Designing a minibinder against an ArsR family transcriptional regulator

The target is an ArsR family transcriptional regulator, with the sequence: MSDYLEKRVKPIRRAIILGFLERSKAYTSNADILMSVINGTPDGVTAYYSEVVEDLRWLEEKGYVVLNGLNTIVVEATPAGRRIARRENVDPGIARDTPEV

The starting binder is: NDEDEDEDEEVDEGGLTKRAYRALNYMQGETSSALNIVEKALKATGNKSPVLKILKSILIIIKFILYILINQ

Modelled complex:
Amino acid sequence: MSDYLEKRVKPIRRAIILGFLERSKAYTSNADILMSVINGTPDGVTAYYSEVVEDLRWLEEKGYVVLNGLNTIVVEATPAGRRIARRENVDPGIARDTPEV
Amino acid sequence: NDEDEDEDEEVDEGGLTKRAYRALNYMQGETSSALNIVEKALKATGNKSPVLKILKSILIIIKFILYILINQ
């Protein structure tokens, strides 16, 4: 159901993206690495490349990332996106925590 | 006279600039795209092409090296 996707899956993927960017040099990565990070996370959330791009566009619209490129997408976290990753701010479209036990 | 304008434009930790990390990320993504093309070609040939297998291995190594450079 689309409500599950919007309320559970997409917020988790967006949190994984911002968290990885915070740990990345210059807070920069690319969509292919980010897809691999999402798909390698053991929380059962997976994504096709097109779905990663959709999440990145959402984050860009919200001002959390800057995107460059068309086929290869380079992704850079903004200060606002970094504050989300460090839990200094919240957004209902981004999971606050992706606990891994 | 070292002003405090060395924030996000002069990220030189690890010996690389912000522009360099953007370029490395672009190259890593392009390498991944090439790897996907080679993998599809291998499947179409039943994984029988020694040349494509070698090319796949080379692209995997390049992709990994670029990942290391990005995260140094």

Every structure and binding outcome here comes from computation rather than experiment.

1. The predicted effect of p.Glu30Gly/p.Ser33Asp is much weaker binding, and no reliable pose emerges. In the starting design, Glu30, on the binder's first helix, hydrogen-bonds to target Thr72, which Ser33 only grazes. Glycine removes that side chain and tends to destabilize helices, while aspartate adds a charge; either could be responsible.

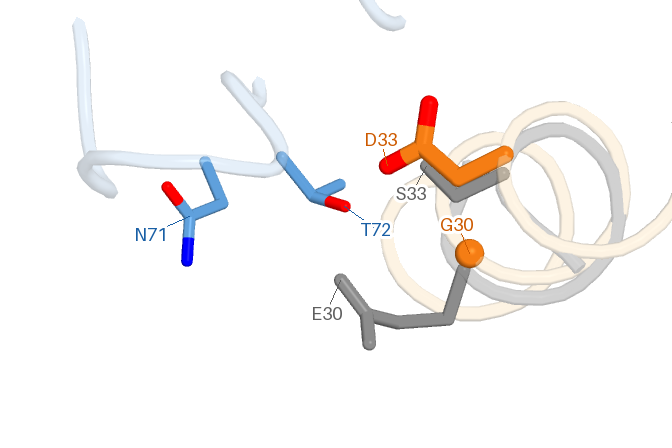
The p.Glu30Gly/p.Ser33Asp variant laid onto the earlier pose near target Asn71 and Thr72, with old side chains gray, new ones orange and target residues blue. Only one of the repeated predictions is pictured each time, with dashes for its possible hydrogen bonds; a bond that most other predictions lack is treated as absent in the text.

2. The p.Val11Gly/p.Glu13Ala/p.Glu30Arg variant is expected to be less able to bind, and its pose is uncertain. Binder loop residues Val11 and Glu13 had no stable contacts, so suspicion falls on the charge reversal beside target Thr72, though it is not tested alone.

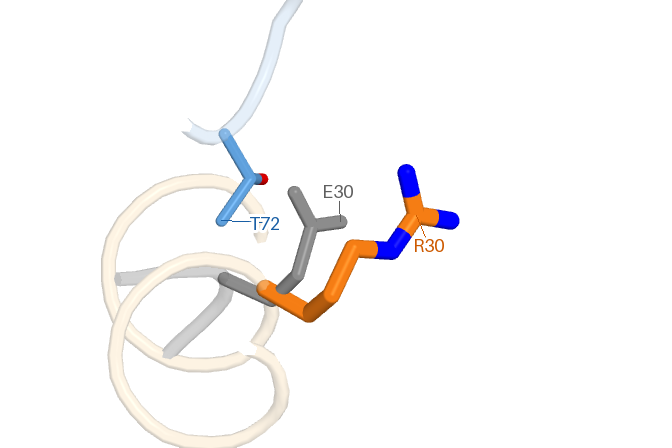
p.Glu30Arg beside target Thr72.

3. Consider p.Gln28Thr/p.Ile70Lys. It is predicted to hurt binding badly, leaving no dependable pose. Binder Gln28 hydrogen-bonded to target Asn30 and lay against target Ile33, which the shorter threonine may not reach. Lysine also puts a charge on the second helix where Ile70 brushed target Lys25 and Ile33.

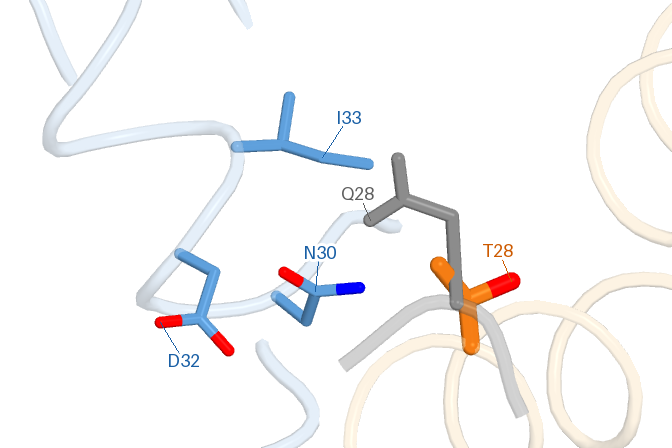
p.Gln28Thr with target Asn30, Asp32 and Ile33.

4. For the binder carrying p.Arg22Met/p.Asn36Arg, modelled association is favored over the running best, and both mutations are kept. Met22 gives up arginine's salt bridge to target Glu76, but its flexible, nonpolar chain rests on target Asn68 as well as Val74. Arg36 turns an idle first-helix position into a salt bridge with target Asp32. Either change could supply the gain.

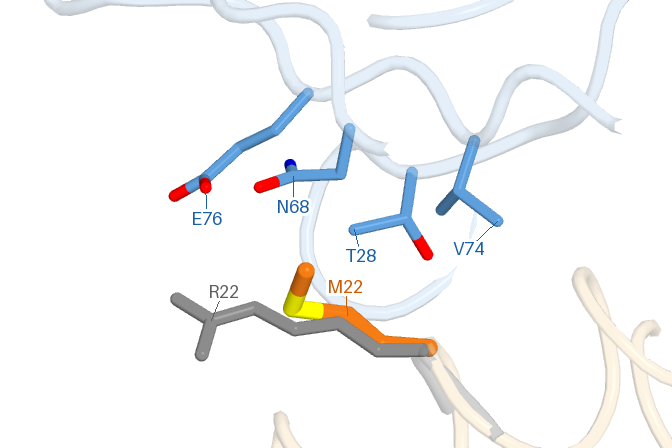
p.Arg22Met among target Thr28, Asn68, Val74 and Glu76.

5. In the models, p.Ser33Gln/p.Ile60Thr appears to boost binding, and it becomes the running best. The longer Gln33 reaches lightly toward target Asp32, Tyr49, Asn71 and Thr72, while binder position 60 stays out of contact. Binder Ser32 loses its hydrogen bond to target Asp32 and Lys63 its salt bridge, so the contacts do not readily explain the improvement.

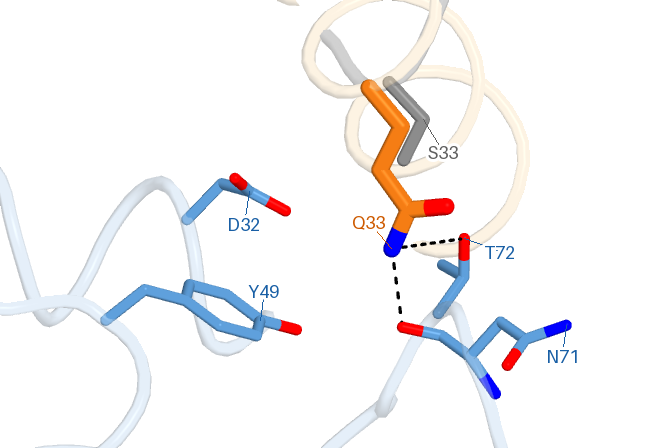
p.Ser33Gln near target Asp32, Tyr49, Asn71 and Thr72.

6. Where p.Ser32Asn/p.Arg36Glu is made, predicted affinity falls sharply. Binder Asn32 gains a hydrogen bond to target Asp32, but Glu36 replaces the salt bridge to that residue with a nearby negative charge. Repulsion probably outweighs the new bond.

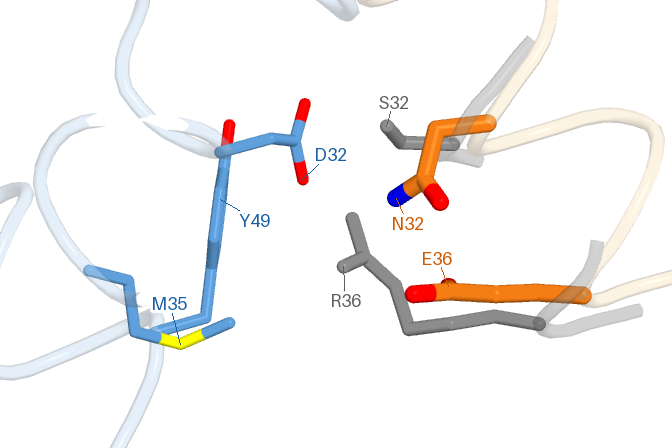
p.Ser32Asn/p.Arg36Glu with target Asp32, Met35 and Tyr49.

7. The computed effect of p.Met22Tyr/p.Ser32His is weaker binding. Tyr22 covers target Asn68 and Val74, and His32 adds contact with target Ile33. However, binder Asn25 loses hydrogen bonds to target Thr28 and the Asn30 backbone, suggesting that the bulkier rings disturb the helix's seating.

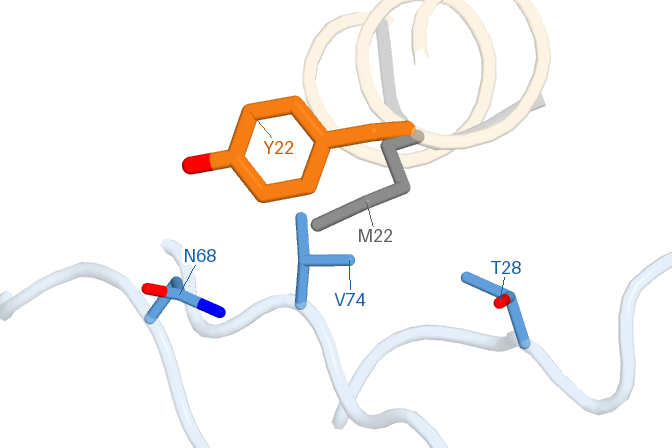
p.Met22Tyr with target Thr28, Asn68 and Val74.

8. The p.Asn25Leu/p.Ile70Val/p.Asn71Lys variant is expected to be far less able to bind. Binder Asn25 hydrogen-bonded to target Thr28 and Asn30. Leucine is similar in size but lacks the amide, so only the bond made by its backbone survives. Binder positions 70 and 71 touch the target just faintly before and after, making the missing amide the likeliest cause.

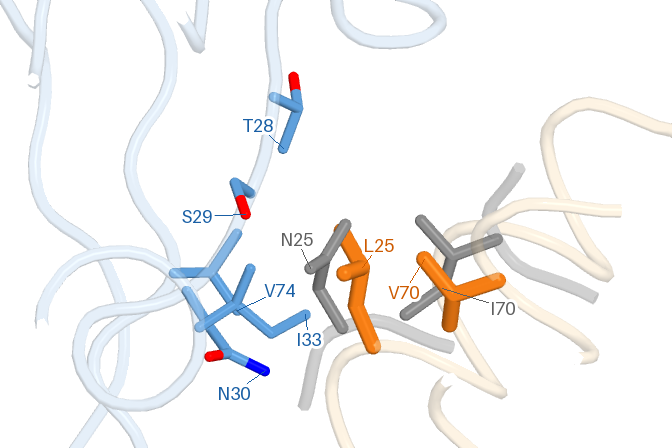
p.Asn25Leu/p.Ile70Val with target Thr28, Ser29, Asn30, Ile33 and Val74.

9. Consider p.Leu16Lys/p.Gln28Glu. It is predicted to help binding and is carried forward. Glu28 keeps glutamine's hydrogen bond to target Asn30 and its contact with target Ile33, and Lys16 sits in a binder loop without lasting contacts. Binder Asn25 even loses hydrogen bonds to target Asn30, so the contacts leave this gain unexplained.

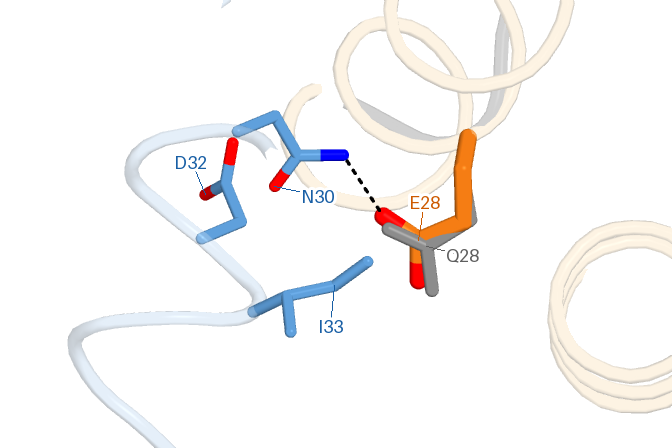
p.Gln28Glu with target Asn30, Asp32 and Ile33.

10. For the binder carrying p.Asn25Gln/p.Glu30Asp/p.Gln33Ala, computed association is strongly disfavored relative to the running best, with no trustworthy pose. Each replaced residue was hydrogen-bonding: Asn25 to target Thr28, Glu30 to target Thr72 and Gln33, by now, to target Tyr49. Such bonds depend on reach, so even chemically conservative swaps may break them.

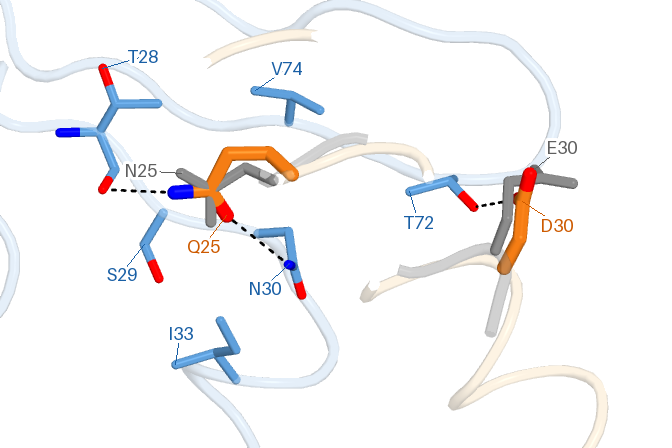
p.Asn25Gln/p.Glu30Asp with target Thr28, Asn30, Thr72 and Val74.

11. In the models, p.Ala20Asp/p.Tyr26Gln/p.Gly29Ala appears to boost binding, giving a new running best. Gln26 hydrogen-bonds to target Thr72, where tyrosine only packed, and still touches target Val74. Ala29, a better helix former than glycine, settles its methyl against target Asn30 and Thr72; Asp20 makes no steady contact. Binder Asn25 recovers its bonds to target Asn30, while Glu30 lets go of target Thr72, so that particular contact seems dispensable here. The credit cannot be divided among the mutations.

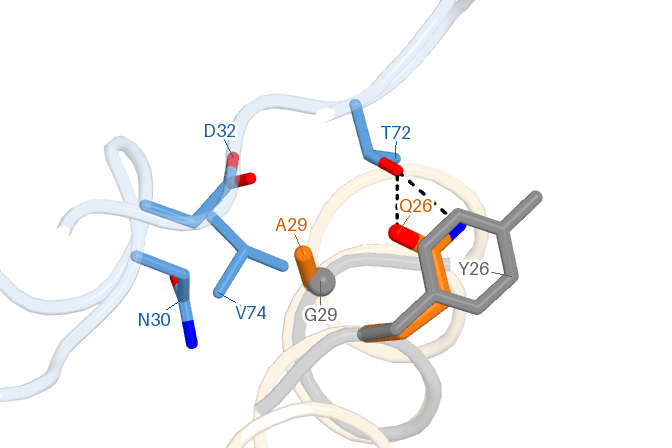
p.Tyr26Gln/p.Gly29Ala with target Asn30, Asp32, Thr72 and Val74.

12. Where p.Lys18Phe/p.Met22Ile/p.Ala29Leu is made, predicted affinity drops steeply. Phe18 forfeits lysine's salt bridge to target Glu76, and branched Ile22 misses target Asn68. Leu29 touches more of the target, including Asp32 and Tyr49, but may act as a wedge: binder Gln33 loses its hydrogen bonds to target Tyr49 and the Asn71 backbone, and binder Glu28 ends up near the like-charged target Asp32.

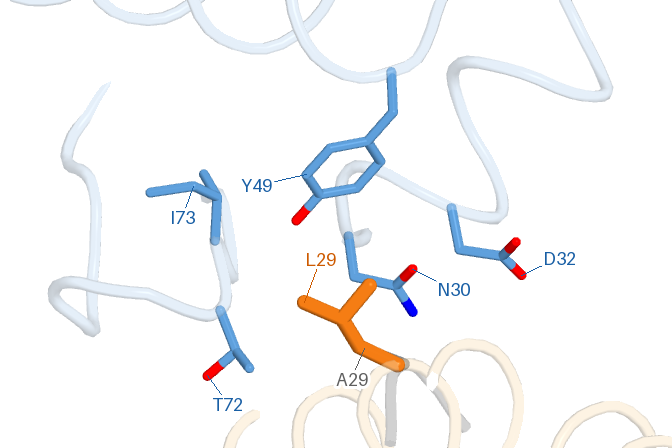
p.Ala29Leu among target Asn30, Asp32, Tyr49, Thr72 and Ile73.

13. The predicted effect of p.Met22Ser/p.Ser32Glu/p.Asn71Ile is much weaker binding, with no convincing pose. Serine is probably too small to replace Met22 against target Asn68 and Val74, and Glu32 puts an acid where the binder met target Asp32. Binder Asn71 only skimmed target Lys25, so it is a less likely culprit.

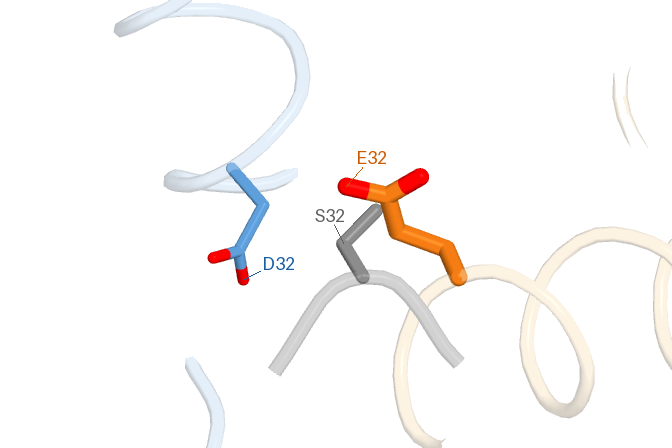
p.Ser32Glu beside target Asp32, with the variant laid onto the earlier pose.

14. The p.Glu13Asn/p.Glu28Gln/p.Gln33His variant is expected to be less able to bind. His33 loses glutamine's hydrogen bonds to target Tyr49 and the Asn71 backbone, perhaps because a rigid ring cannot span them. Gln28 retains the contacts of Glu28, and binder position 13 remains detached. The lost bonds are the visible explanation, though removing the charges may matter too.

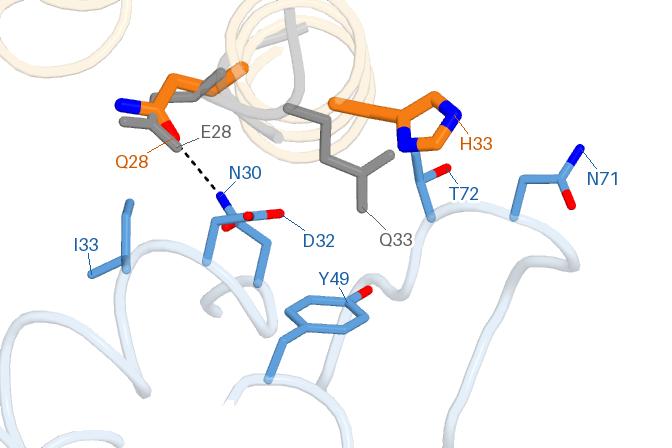
p.Glu28Gln/p.Gln33His with target Asn30, Ile33, Tyr49 and Asn71.

15. Consider p.Asn25Tyr/p.Gln72Trp. It is predicted to hurt binding. Tyr25 bonds to the backbone of target Thr28 and reaches target Ile33, but cannot reproduce asparagine's side-chain bonds to target Asn30, and binder Tyr67 slips off target Ile33. At the binder's tip, Trp72 loses a slight touch on target Lys25. Again, asparagine seems the better fit at position 25.

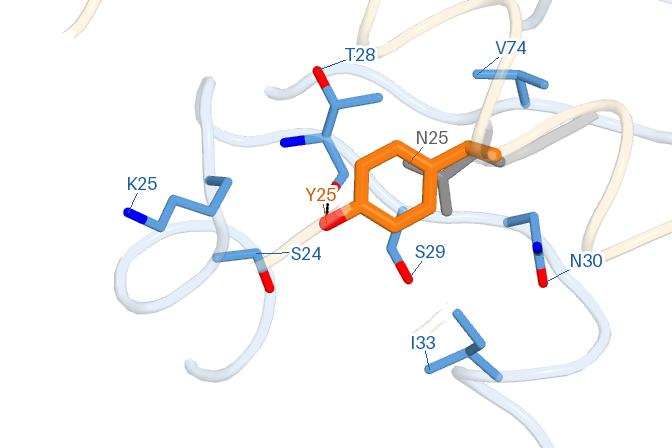
p.Asn25Tyr with target Thr28, Ser29, Asn30, Ile33 and Val74.

16. For the binder carrying p.Gln26Met/p.Ala29His/p.Tyr67Leu, modelled association is disfavored relative to the running best. Met26 packs against target Thr72 without glutamine's hydrogen bond, while Leu67 preserves the contact with target Ile33. His29 gains a bond to target Tyr49, yet binder Asn25 loses bonds and Glu28 approaches target Asp32, as it did with Leu29. Bulk at position 29 may shift the helix.

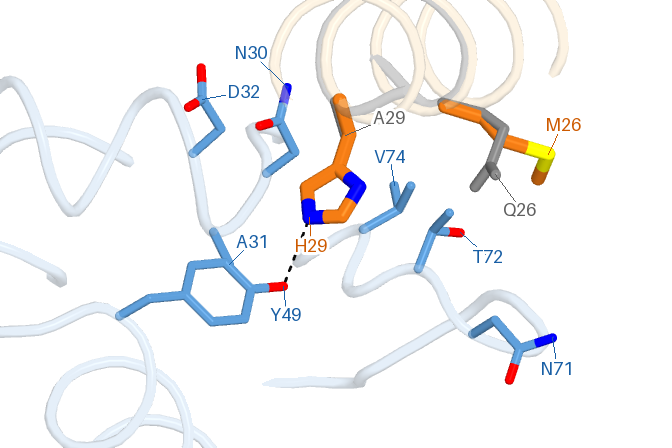
p.Gln26Met/p.Ala29His with target Asn30, Asp32, Tyr49, Thr72 and Val74.

The best design overall is variant 11, which accumulates p.Leu16Lys/p.Ala20Asp/p.Arg22Met/p.Tyr26Gln/p.Gln28Glu/p.Gly29Ala/p.Ser33Gln/p.Asn36Arg/p.Ile60Thr. It has a confidently modelled interface and is predicted to bind far better than the start.

Its sequence is: NDEDEDEDEEVDEGGKTKRDYMALNQMEAETSQALRIVEKALKATGNKSPVLKILKSILTIIKFILYILINQ

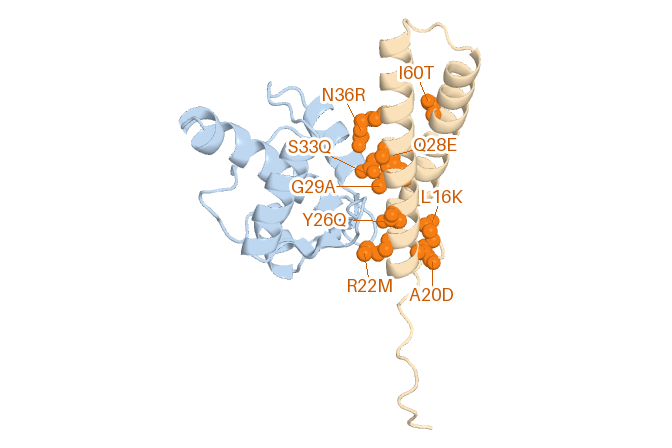
The final complex, with the target pale blue, the binder pale orange and side chains that differ from the start as orange spheres.

The predictions favor an interface carried by the binder's first helix, with polar side chains of the right length at its center: Asn25 for target Thr28 and Asn30, Gln26 for target Thr72, Glu28 for target Asn30, and Gln33 for target Tyr49 and Asn71. Positive charges flank them, Lys18 pairing with target Glu76 and Arg36 with target Asp32. Flexible Met22 covers target Asn68 and Val74, Tyr21 rests on target Lys25 and Ala26, and the second helix supplies Tyr67 against target Ile33. Small residues, Ala29 and Ser32, suit the close approach to the target.

The models disfavor acids at binder positions 32 and 36, bulk at 29, and replacing Asn25, even where a larger residue touches more of the target. Because mutations always came in groups, each of these preferences is an inference.